Designing a minibinder against an actinomycete capsid protein

The site on this capsid protein from Actinomycetes poses a problem of mixed chemistry. Nonpolar side chains on a helix, several strands and a loop lie among charges, hydroxyls and exposed backbone. A binder has to cover the greasy patches without leaving the polar groups stranded.

Target sequence: MSRPTQIERMISKGQMVPLLFTQDQVAASQTDVQLEIMNMVFSAGTSDATFDYPANDAYVMPFEGEIIAISAHLTAAATAGQLDIGPTIGGTEKTDLALAITTETAKSATVLRGTIPFAKDDKIGAEITTNSSWDGTSSDLAVTVWVILALEGI

Starting binder sequence: SLSEKEMKEIQTVAISRVVLQQAVQQGASFDQFKKGFRKLLKMTGMPPDDEEFLEELFEDLEPEFNRKRAEFERRQ

Co-folded model of the target and the binder:
């Protein structure tokens, strides 16, 4: 059995799911701005994939579960200012799981199990705030909110 | 607890499920899926440095991709 197949079996028991969000060219002086959902787009006649940013900013959860982690990646480091990132449920930030980025290009955080539960039909998103000193405006941001769904026992 | 390497492996496999579903739904080839998946890993900052792991993952996913593709095409 390959290592990727062993990993898949571990994930299936817990149903770990990445929720993907993005903002290109992250502007300064943003306050509690919801990130857009990030999707891959594949086109006939080309080998390249692109990203699509639909006009919706939350995943509707088909099962109850919990948020367990958040991670962020920037295509270039800033040299000044601060970018704050946090997950949202129903538009309300869950401050237990927050990132503060200054010059990093990558950062993550986790919480103990049971800290950030959600119910079926809850909307999960990600929000950011940048101060006026933020100079990472040529950088593209990807944020991943990691959840576990309570599928075991169905 | 999981090692840092194991966490990266878990994250990589989890992201592959998202990209695979999107590629099948959009009628992409398996080669387009592989290129798109590598692009998403780079964007999210999660590529495993171990190329052998990625190649094993692609070998494991290809039969499932082909099965789901065939199901998609039958519904057209």
């Amino acid at each position: 059995m390959s290592r990727p197949t062993q990993i898949e079996r571990m994930i299936s028991k817990g149903q770990m799911v990445p929720l993907l969000f993005t903002q290109d060219q992250v502007a300064a002086s943003q306050t509690d701005v919801q990130l857009e959902i990030m999707n891959m787009v594949f086109s006939a006649g080309t080998s390249d994939a692109t990203f699509d940013y639909p006009a919706n900013d939350a995943y509707v959860m088909p099962f109850e579960g919990e948020i367990i982690a958040i991670s962020a990646h920037l295509t270039a480091a800033a040299t000044a200012g601060q970018l704050d990132i946090g997950p949202t449920i129903g538009g309300t930030e869950k401050t237990d799981l927050a990132l503060a980025i200054t010059t990093e290009t990558a950062k993550s955080a986790t919480v103990l199990r049971g800290t950030i539960p959600f119910a079926k039909d809850d909307k999960i998103g990600a929000e950011i705030t940048t101060n006026s000193s933020w100079d990472g405006t040529s950088s593209d941001l990807a944020v991943t909110v990691w959840v576990i769904l309570a599928l075991e026992g169905i | 607890s999981l090692s840092e390497k194991e966490m990266k492996e878990i994250q990589t496999v989890a992201i592959s499920r998202v990209v695979l579903q999107q590629a099948v739904q959009q009628g992409a080839s398996f080669d387009q899926f592989k290129k798109g998946f590598r692009k998403l890993l780079k964007m999210t900052g999660m590529p495993p440095d171990d190329e052998e792991f990625l190649e094993e993952l692609f070998e494991d996913l290809e039969p499932e991709f082909n099965r789901k593709r065939a199901e998609f095409e039958r519904r057209q």

The binder has 76 residues in three helices. Helix 1 runs from target I7 and I11 past P18 and W146 to F42. Helix 2 lies over target M38, M40 and F51, and helix 3 meets the target's N-terminus around P4. Every structure and binding outcome here is a computational prediction, with no measurement behind it. Each step mutates the best design so far, called the parent, and mutations are always in the binder.

1. F37->L, M46->H, D60->E and E64->I give a better predicted binder, which becomes the parent. In the loop after helix 2, M46 lies against target T144 and W146. Histidine keeps the W146 contact and adds hydrogen bonds to target S71 and T144, a plausible fit for a polar ring between hydroxyls and an aromatic group. E60 keeps aspartate's hydrogen bonds to target S2 and T5, while positions 37 and 64 stay off the interface. The gain cannot be assigned to any one mutation.

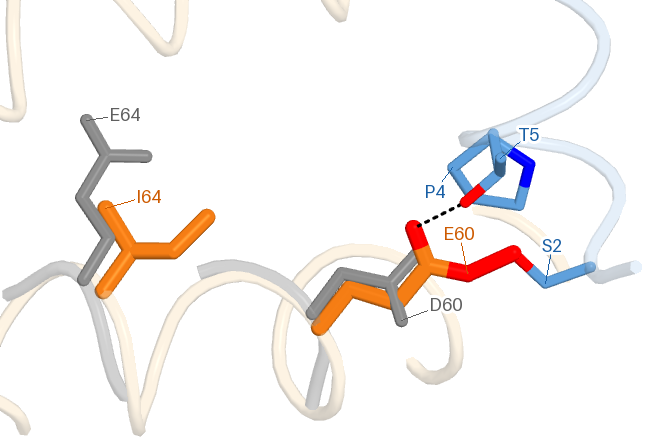
D60->E and E64->I with target S2, P4 and T5; in close-ups, old side chains are gray, new ones orange and target residues blue. Here and below, any dashes link polar atoms that lie close in one sampled model; some don't hold up in repeat predictions, and the text doesn't count them.

2. With I10->G, Q11->L, A23->M and Q32->I, predicted affinity decreases sharply. Glycine gives up most of the contact that I10 makes with target I7, I11 and M16, and it is also a poor helix former. I32 reaches target F42 but cannot replace glutamine's hydrogen bonds to the backbone of S43 and T46. L11 still meets target W146, and M23 spreads over M40, V41, F42 and A49. The added nonpolar contact apparently does not make up for the losses.

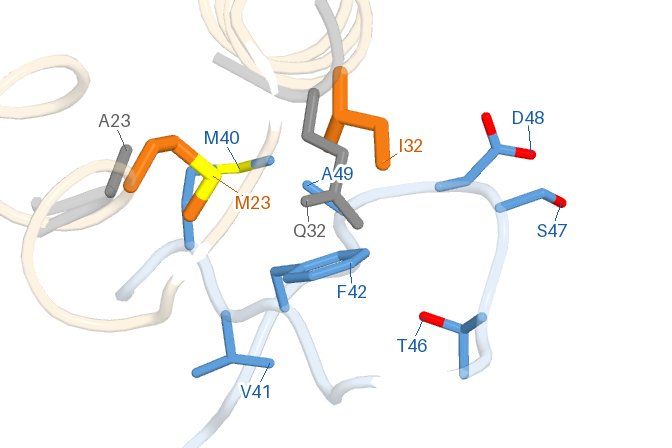
Q32->I and A23->M beside target M40, V41, F42, T46 and S47.

3. L2->Y, K35->E, E56->M and L57->M leave predicted affinity about the same, so the parent stays. Y2 settles against target M10, and both methionines touch target P4. Reversing the charge at 35 removes a hydrogen bond to target S47. Either these contacts matter little or their effects cancel.

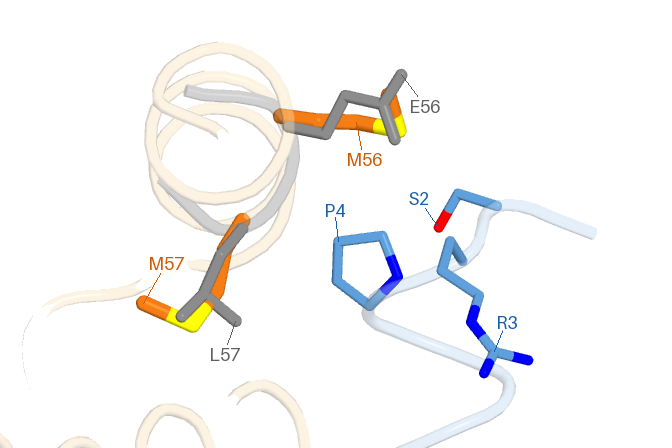
E56->M and L57->M near target S2, R3 and P4.

4. L40->V and M43->K increase predicted affinity, and both are carried forward. In helix 2, the smaller V40 lets go of target L20 but stays on M40 and F51. K43 keeps methionine's contacts with target M38 and F51 and its backbone hydrogen bond to H73. It leaves target D140 and A142, and forms a salt bridge with D24 and a hydrogen bond to Y53. Lysine probably suits this spot because its carbon chain covers nonpolar surface while its tip reaches polar partners, although V40 may share the credit.

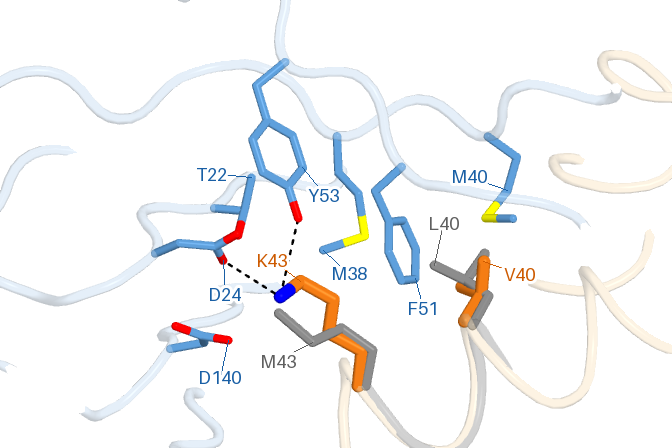
M43->K and L40->V with target D24, M38, M40, F51 and Y53.

5. I10->V, G45->F, L57->P and E60->K make a much poorer predicted binder. V10 no longer reaches target M16, and F45 gains contact with H73. The larger disruption is in helix 3, where P57 leaves target P4 and K60 loses glutamate's hydrogen bonds to S2 and T5. Proline disturbs helices, and lysine cannot accept hydrogen bonds as a carboxylate does, so both are plausible causes. The salt bridge from binder E9 to target R3 also disappears.

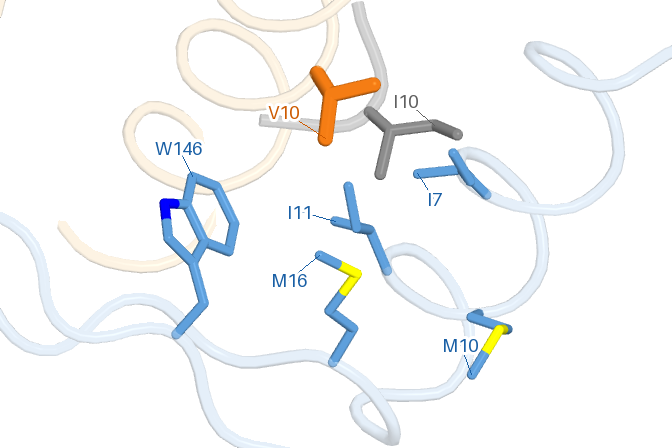
I10->V among target I7, M10, I11 and M16.

6. Predicted affinity decreases with V18->I, A23->L, A28->G and L57->A. I18 and A57 keep their respective contacts with target P18 and P4. L23 extends from target F42 to M40, V41 and A49, while G28 retains only a faint contact with F42. Binder Q32 loses its hydrogen bond to the backbone of target S43, which suggests that the fit around this target loop is disturbed.

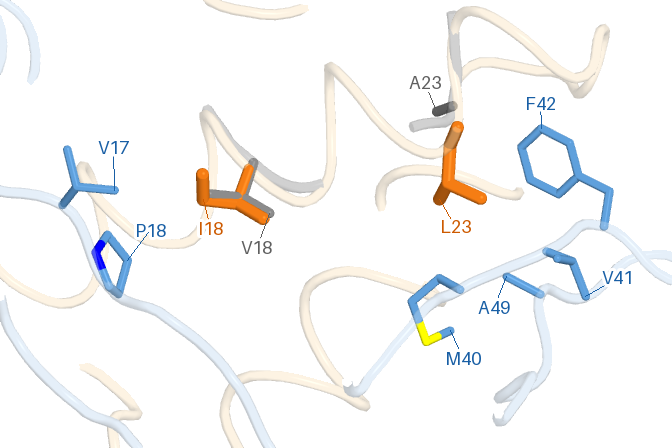
A23->L and V18->I with target P18, M40, V41, F42 and A49.

7. The pair A23->Q and G45->D yields a poorer predicted binder. Q23 trades alanine's contact with target F42 for a hydrogen bond to the M40 backbone. Binder Q22 loses its own bond to that backbone and shifts to target M38, while binder Q26 loses its hold on F42. The new hydrogen bond thus seems to displace existing ones. D45 gains contact with target H73, but its effect cannot be separated out.

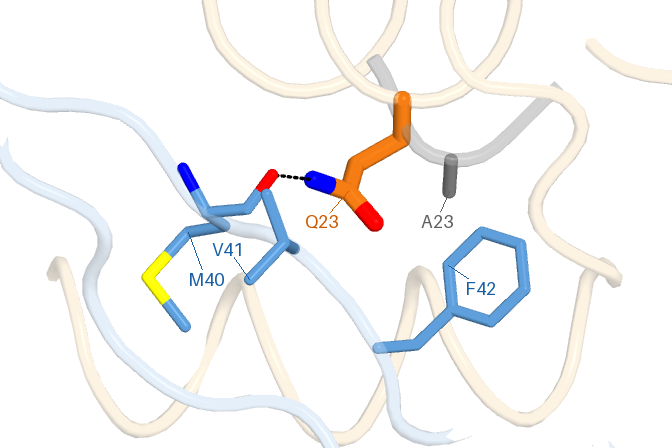
A23->Q beside target M40, V41 and F42.

8. After A23->P and E56->N, predicted affinity decreases. P23 still touches target F42, and N56 adds target S2 to its P4 contact. Farther away, binder H46 loses its contacts with target S71, T144 and W146. The mutated residues' own contacts do not explain the decline, though proline, lacking a backbone NH, may strain the end of helix 1.

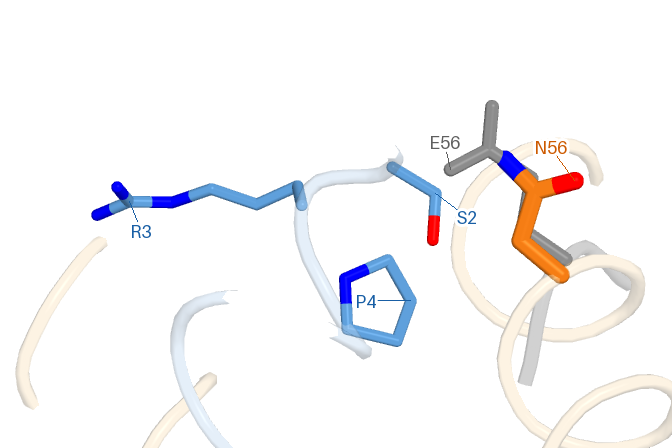
N56, from E56->N, with target S2, R3 and P4.

9. A23->M with K35->Q is a poorer predicted binder than the parent. Methionine rests on target M40, losing the F42 contact that alanine makes. Q35 exchanges target S47 for hydrogen bonds to D48 and the A49 backbone. As in step 6, a larger residue at 23 coincides with loss of the bond from binder Q32 to target S43.

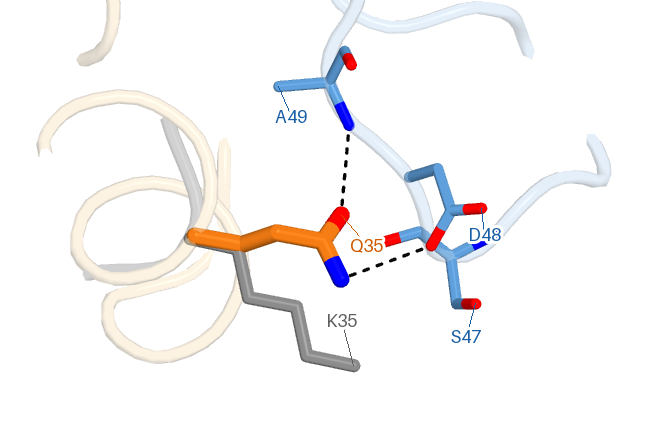
K35->Q next to target S47, D48 and A49.

10. Combining A23->Q and E56->D decreases predicted affinity. The shorter D56 no longer reaches target P4. Q23 again bonds to the backbone of target M40, and binder Q22 and Q26 lose the same contacts as in step 7. The same rearrangement and outcome with a different companion mutation make Q23 the likelier cause.

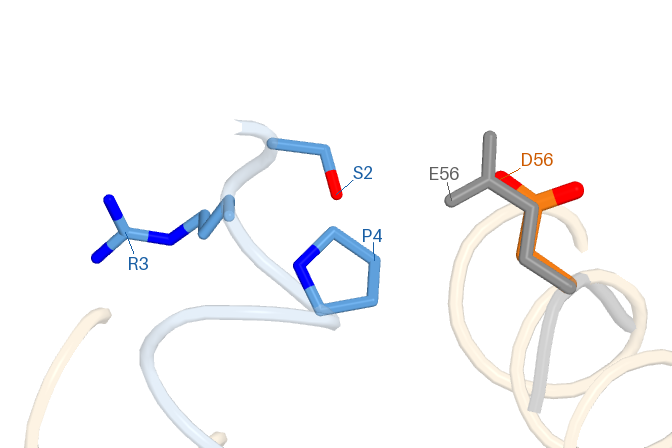
E56->D near target S2, R3 and P4.

11. Q11->M, A14->I, R17->I and E56->S produce a poorer predicted binder. M11 stays on target W146, and I14 adds M16 to alanine's contacts with P18 and W146. I17 touches target I11 but gives up a salt bridge with E8, and S56 leaves P4. Binder E9 and I10 both lose target I7, and binder E60 replaces E9 as the partner of target R3. The extra bulk at 14 may shift helix 1.

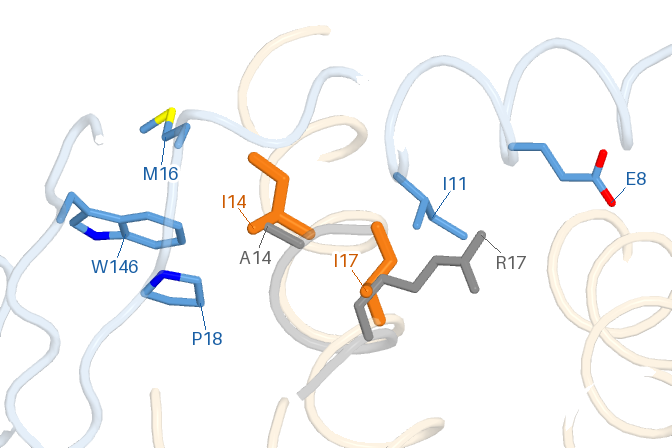
A14->I and R17->I with target E8, I11, M16, P18 and W146.

12. R17->N and H46->N leave predicted affinity essentially unchanged, and neither is kept. The salt bridge from 17 to target E8 becomes a hydrogen bond, and N46 loses histidine's contacts with target S71, T144 and W146. Neither the salt bridge nor the histidine appears essential, which cautions against crediting step 1 to H46's hydrogen bonds.

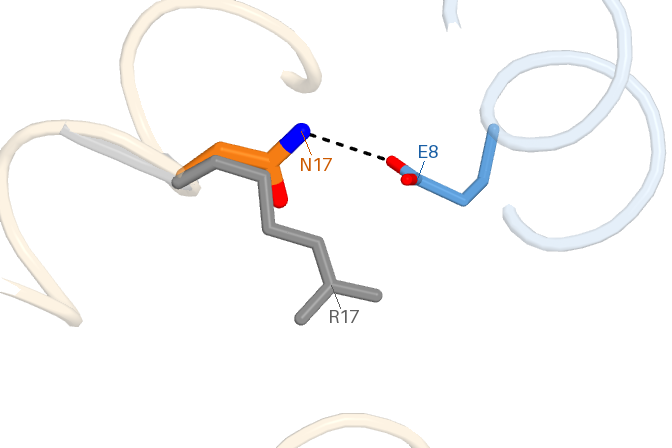
R17->N and target E8.

13. With I10->A, K42->R, T44->A and E56->D, the design is a poorer predicted binder. A10 only grazes target I7, I11 and M16, and A44 loses threonine's contact with target M38. R42 remains marginal to target H73, and D56 here keeps target P4. Glycine, valine and alanine at 10 have each appeared in poorer designs, suggesting that this patch needs isoleucine's bulk, though none is tested alone.

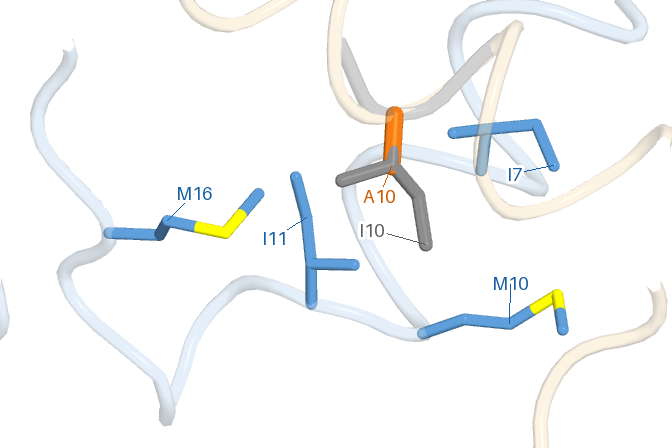
I10->A facing target I7, M10, I11 and M16.

14. E9->D and A28->Y decrease predicted affinity. D9 preserves the salt bridge with target R3 and the contact with I7. Y28, in the loop after helix 1, covers target M40, V41 and F42 and bonds to the F42 backbone. Binder A23 and Q26 both lose F42, so the large ring seems to win its contacts at its neighbours' expense.

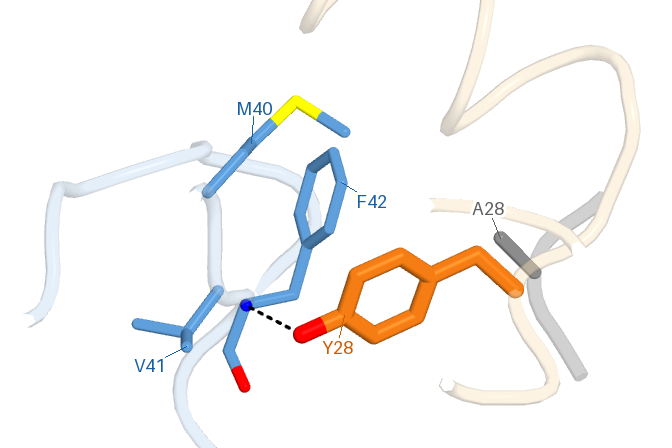
A28->Y with target M40, V41 and F42.

15. A poorer predicted binder results from A23->Y, F33->I, F53->L and E60->V. Y23 touches target M40 as well as F42, I33 loses a faint F42 contact, and L53 keeps target R3 and I7 but loses P4. V60 lies against target P4, I7 and E8 and cannot hydrogen-bond to S2 or T5. Meanwhile, binder E9 and V13 lose target I7. Together with step 5, this hints that position 60 needs its carboxylate.

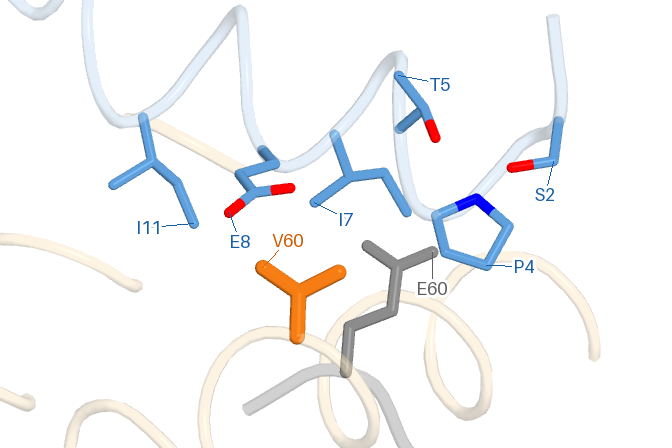
E60->V with target S2, P4, T5, I7 and E8.

16. T12->A, V13->F, K35->N and P47->E give a better predicted binder and a new parent. F13 keeps valine's contacts with target E8 and I11 but not I7. N35 bonds to the backbone of target S47, a residue that lysine also engages. Positions 12 and 47 have no lasting contact with the target before or after. The contacts do not clearly explain the gain, which might come from the ring's broader surface or from alanine's preference for helices.

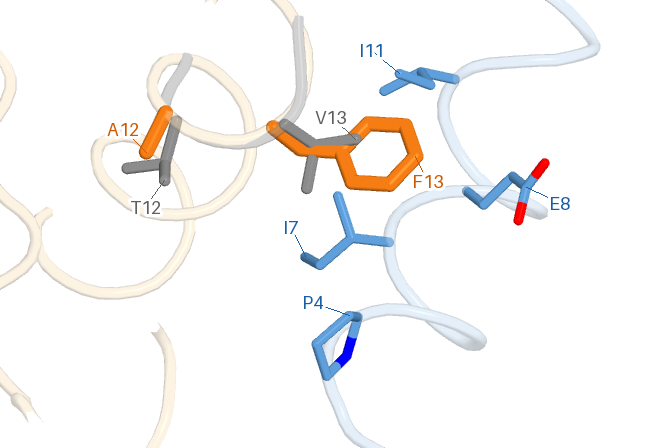
V13->F and T12->A with target P4, I7, E8 and I11.

17. Predicted affinity holds about level with D49->V and R69->K, so the parent is retained. Neither the loop position nor the one in helix 3 engages the target, before or after mutation, which fits the lack of effect.

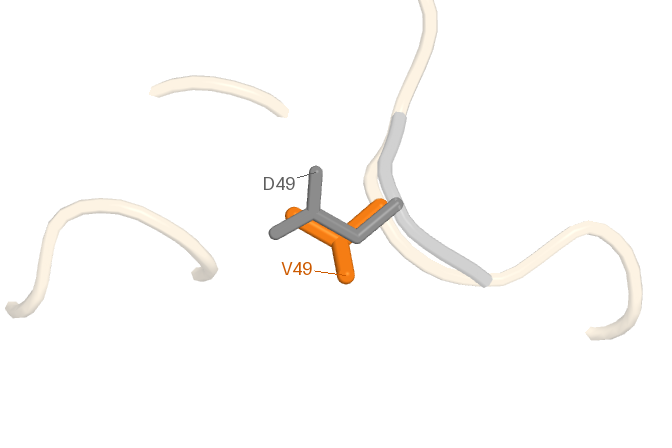
D49->V, with no target residue near enough to be drawn.

18. E6->Y, Q26->I, K42->Q and T44->H cause a large decrease in predicted affinity. I26 touches target V41 and F42 but cannot make glutamine's hydrogen bonds to the backbone of M40 and F42. H44 leaves target M38 for L20, A142 and T144, and binder K43 also loses M38. Positions 6 and 42 make little or no contact either way. The unpaired backbone groups and the rearrangement around target M38 are both plausible costs.

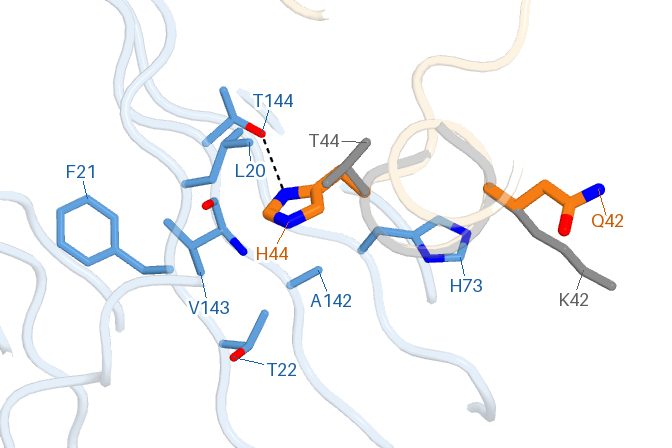
T44->H and K42->Q with target L20, H73, A142 and T144.

19. F13->Y, V19->Y, Q22->I and F33->I make a far poorer predicted binder. Y13 shifts from target E8 to I7 while keeping I11. Y19 reaches target L20 and M40 and bonds to the M38 backbone, but I22 loses glutamine's bond to the M40 backbone. Position 33 stays marginal to target F42, though removing its ring could weaken the binder's own core. As in steps 2 and 18, a steep decline accompanies the replacement of a backbone-binding glutamine by isoleucine.

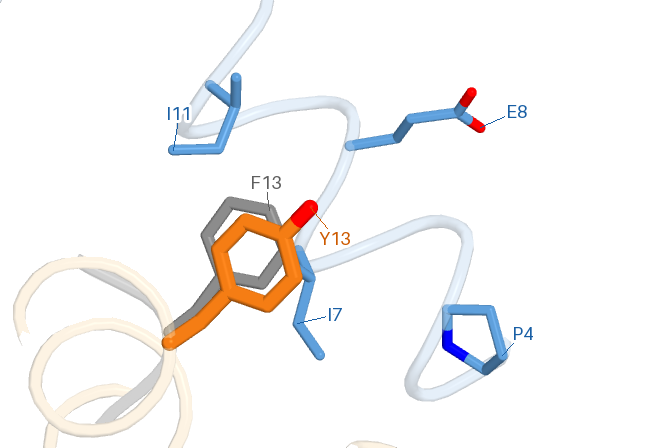
F13->Y near target P4, I7, E8 and I11.

The best design comes from step 16 and carries the mutations of steps 1, 4 and 16. It is a much better predicted binder than the starting design, and its interface is modelled with confidence.

Final binder sequence: SLSEKEMKEIQAFAISRVVLQQAVQQGASFDQFKNGLRKVLKKTGHEPDDEEFLEELFEELEPIFNRKRAEFERRQ

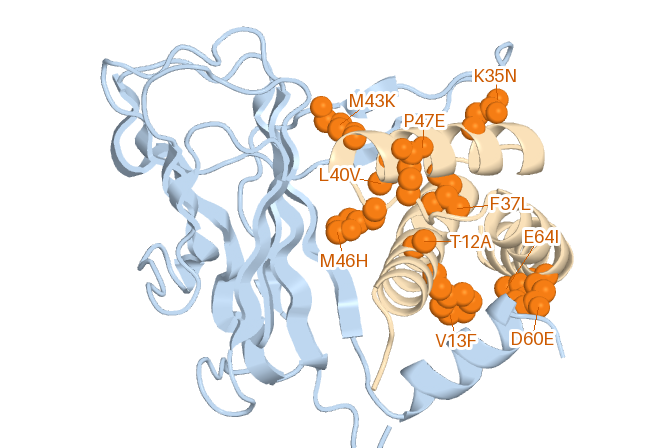
The final complex, with the target in pale blue, the binder in pale orange and side chains that differ from the start as orange spheres.

What does this target want from a binder? Because mutations come in groups, the preferences at single positions are inferences. Along helix 1, the predictions favor a nonpolar face, with I10 and F13 over the target's I7 and I11 patch and A14, I15 and V18 around target P18. At the target segment from M40 to T46, they favor glutamines at binder positions 22, 26 and 32 to pair with exposed backbone, and alanines at 23 and 28 beside target F42.

In helix 2, the predictions favor V40 and T44 on the patch formed by target M38, M40 and F51, with K43 reaching across it to D24 and Y53. In helix 3, they favor nonpolar F53 and L57 against target P4, and glutamate at 60 for target S2 and T5. Binder positions 17, 35 and 46 appear more tolerant.

The predictions argue against shrinking I10, putting proline into the helices, removing the acid at 60, or replacing the backbone-binding glutamines with nonpolar residues. They also disfavor bulk at 23 and 28, where a larger side chain often gains contacts while its neighbours lose theirs.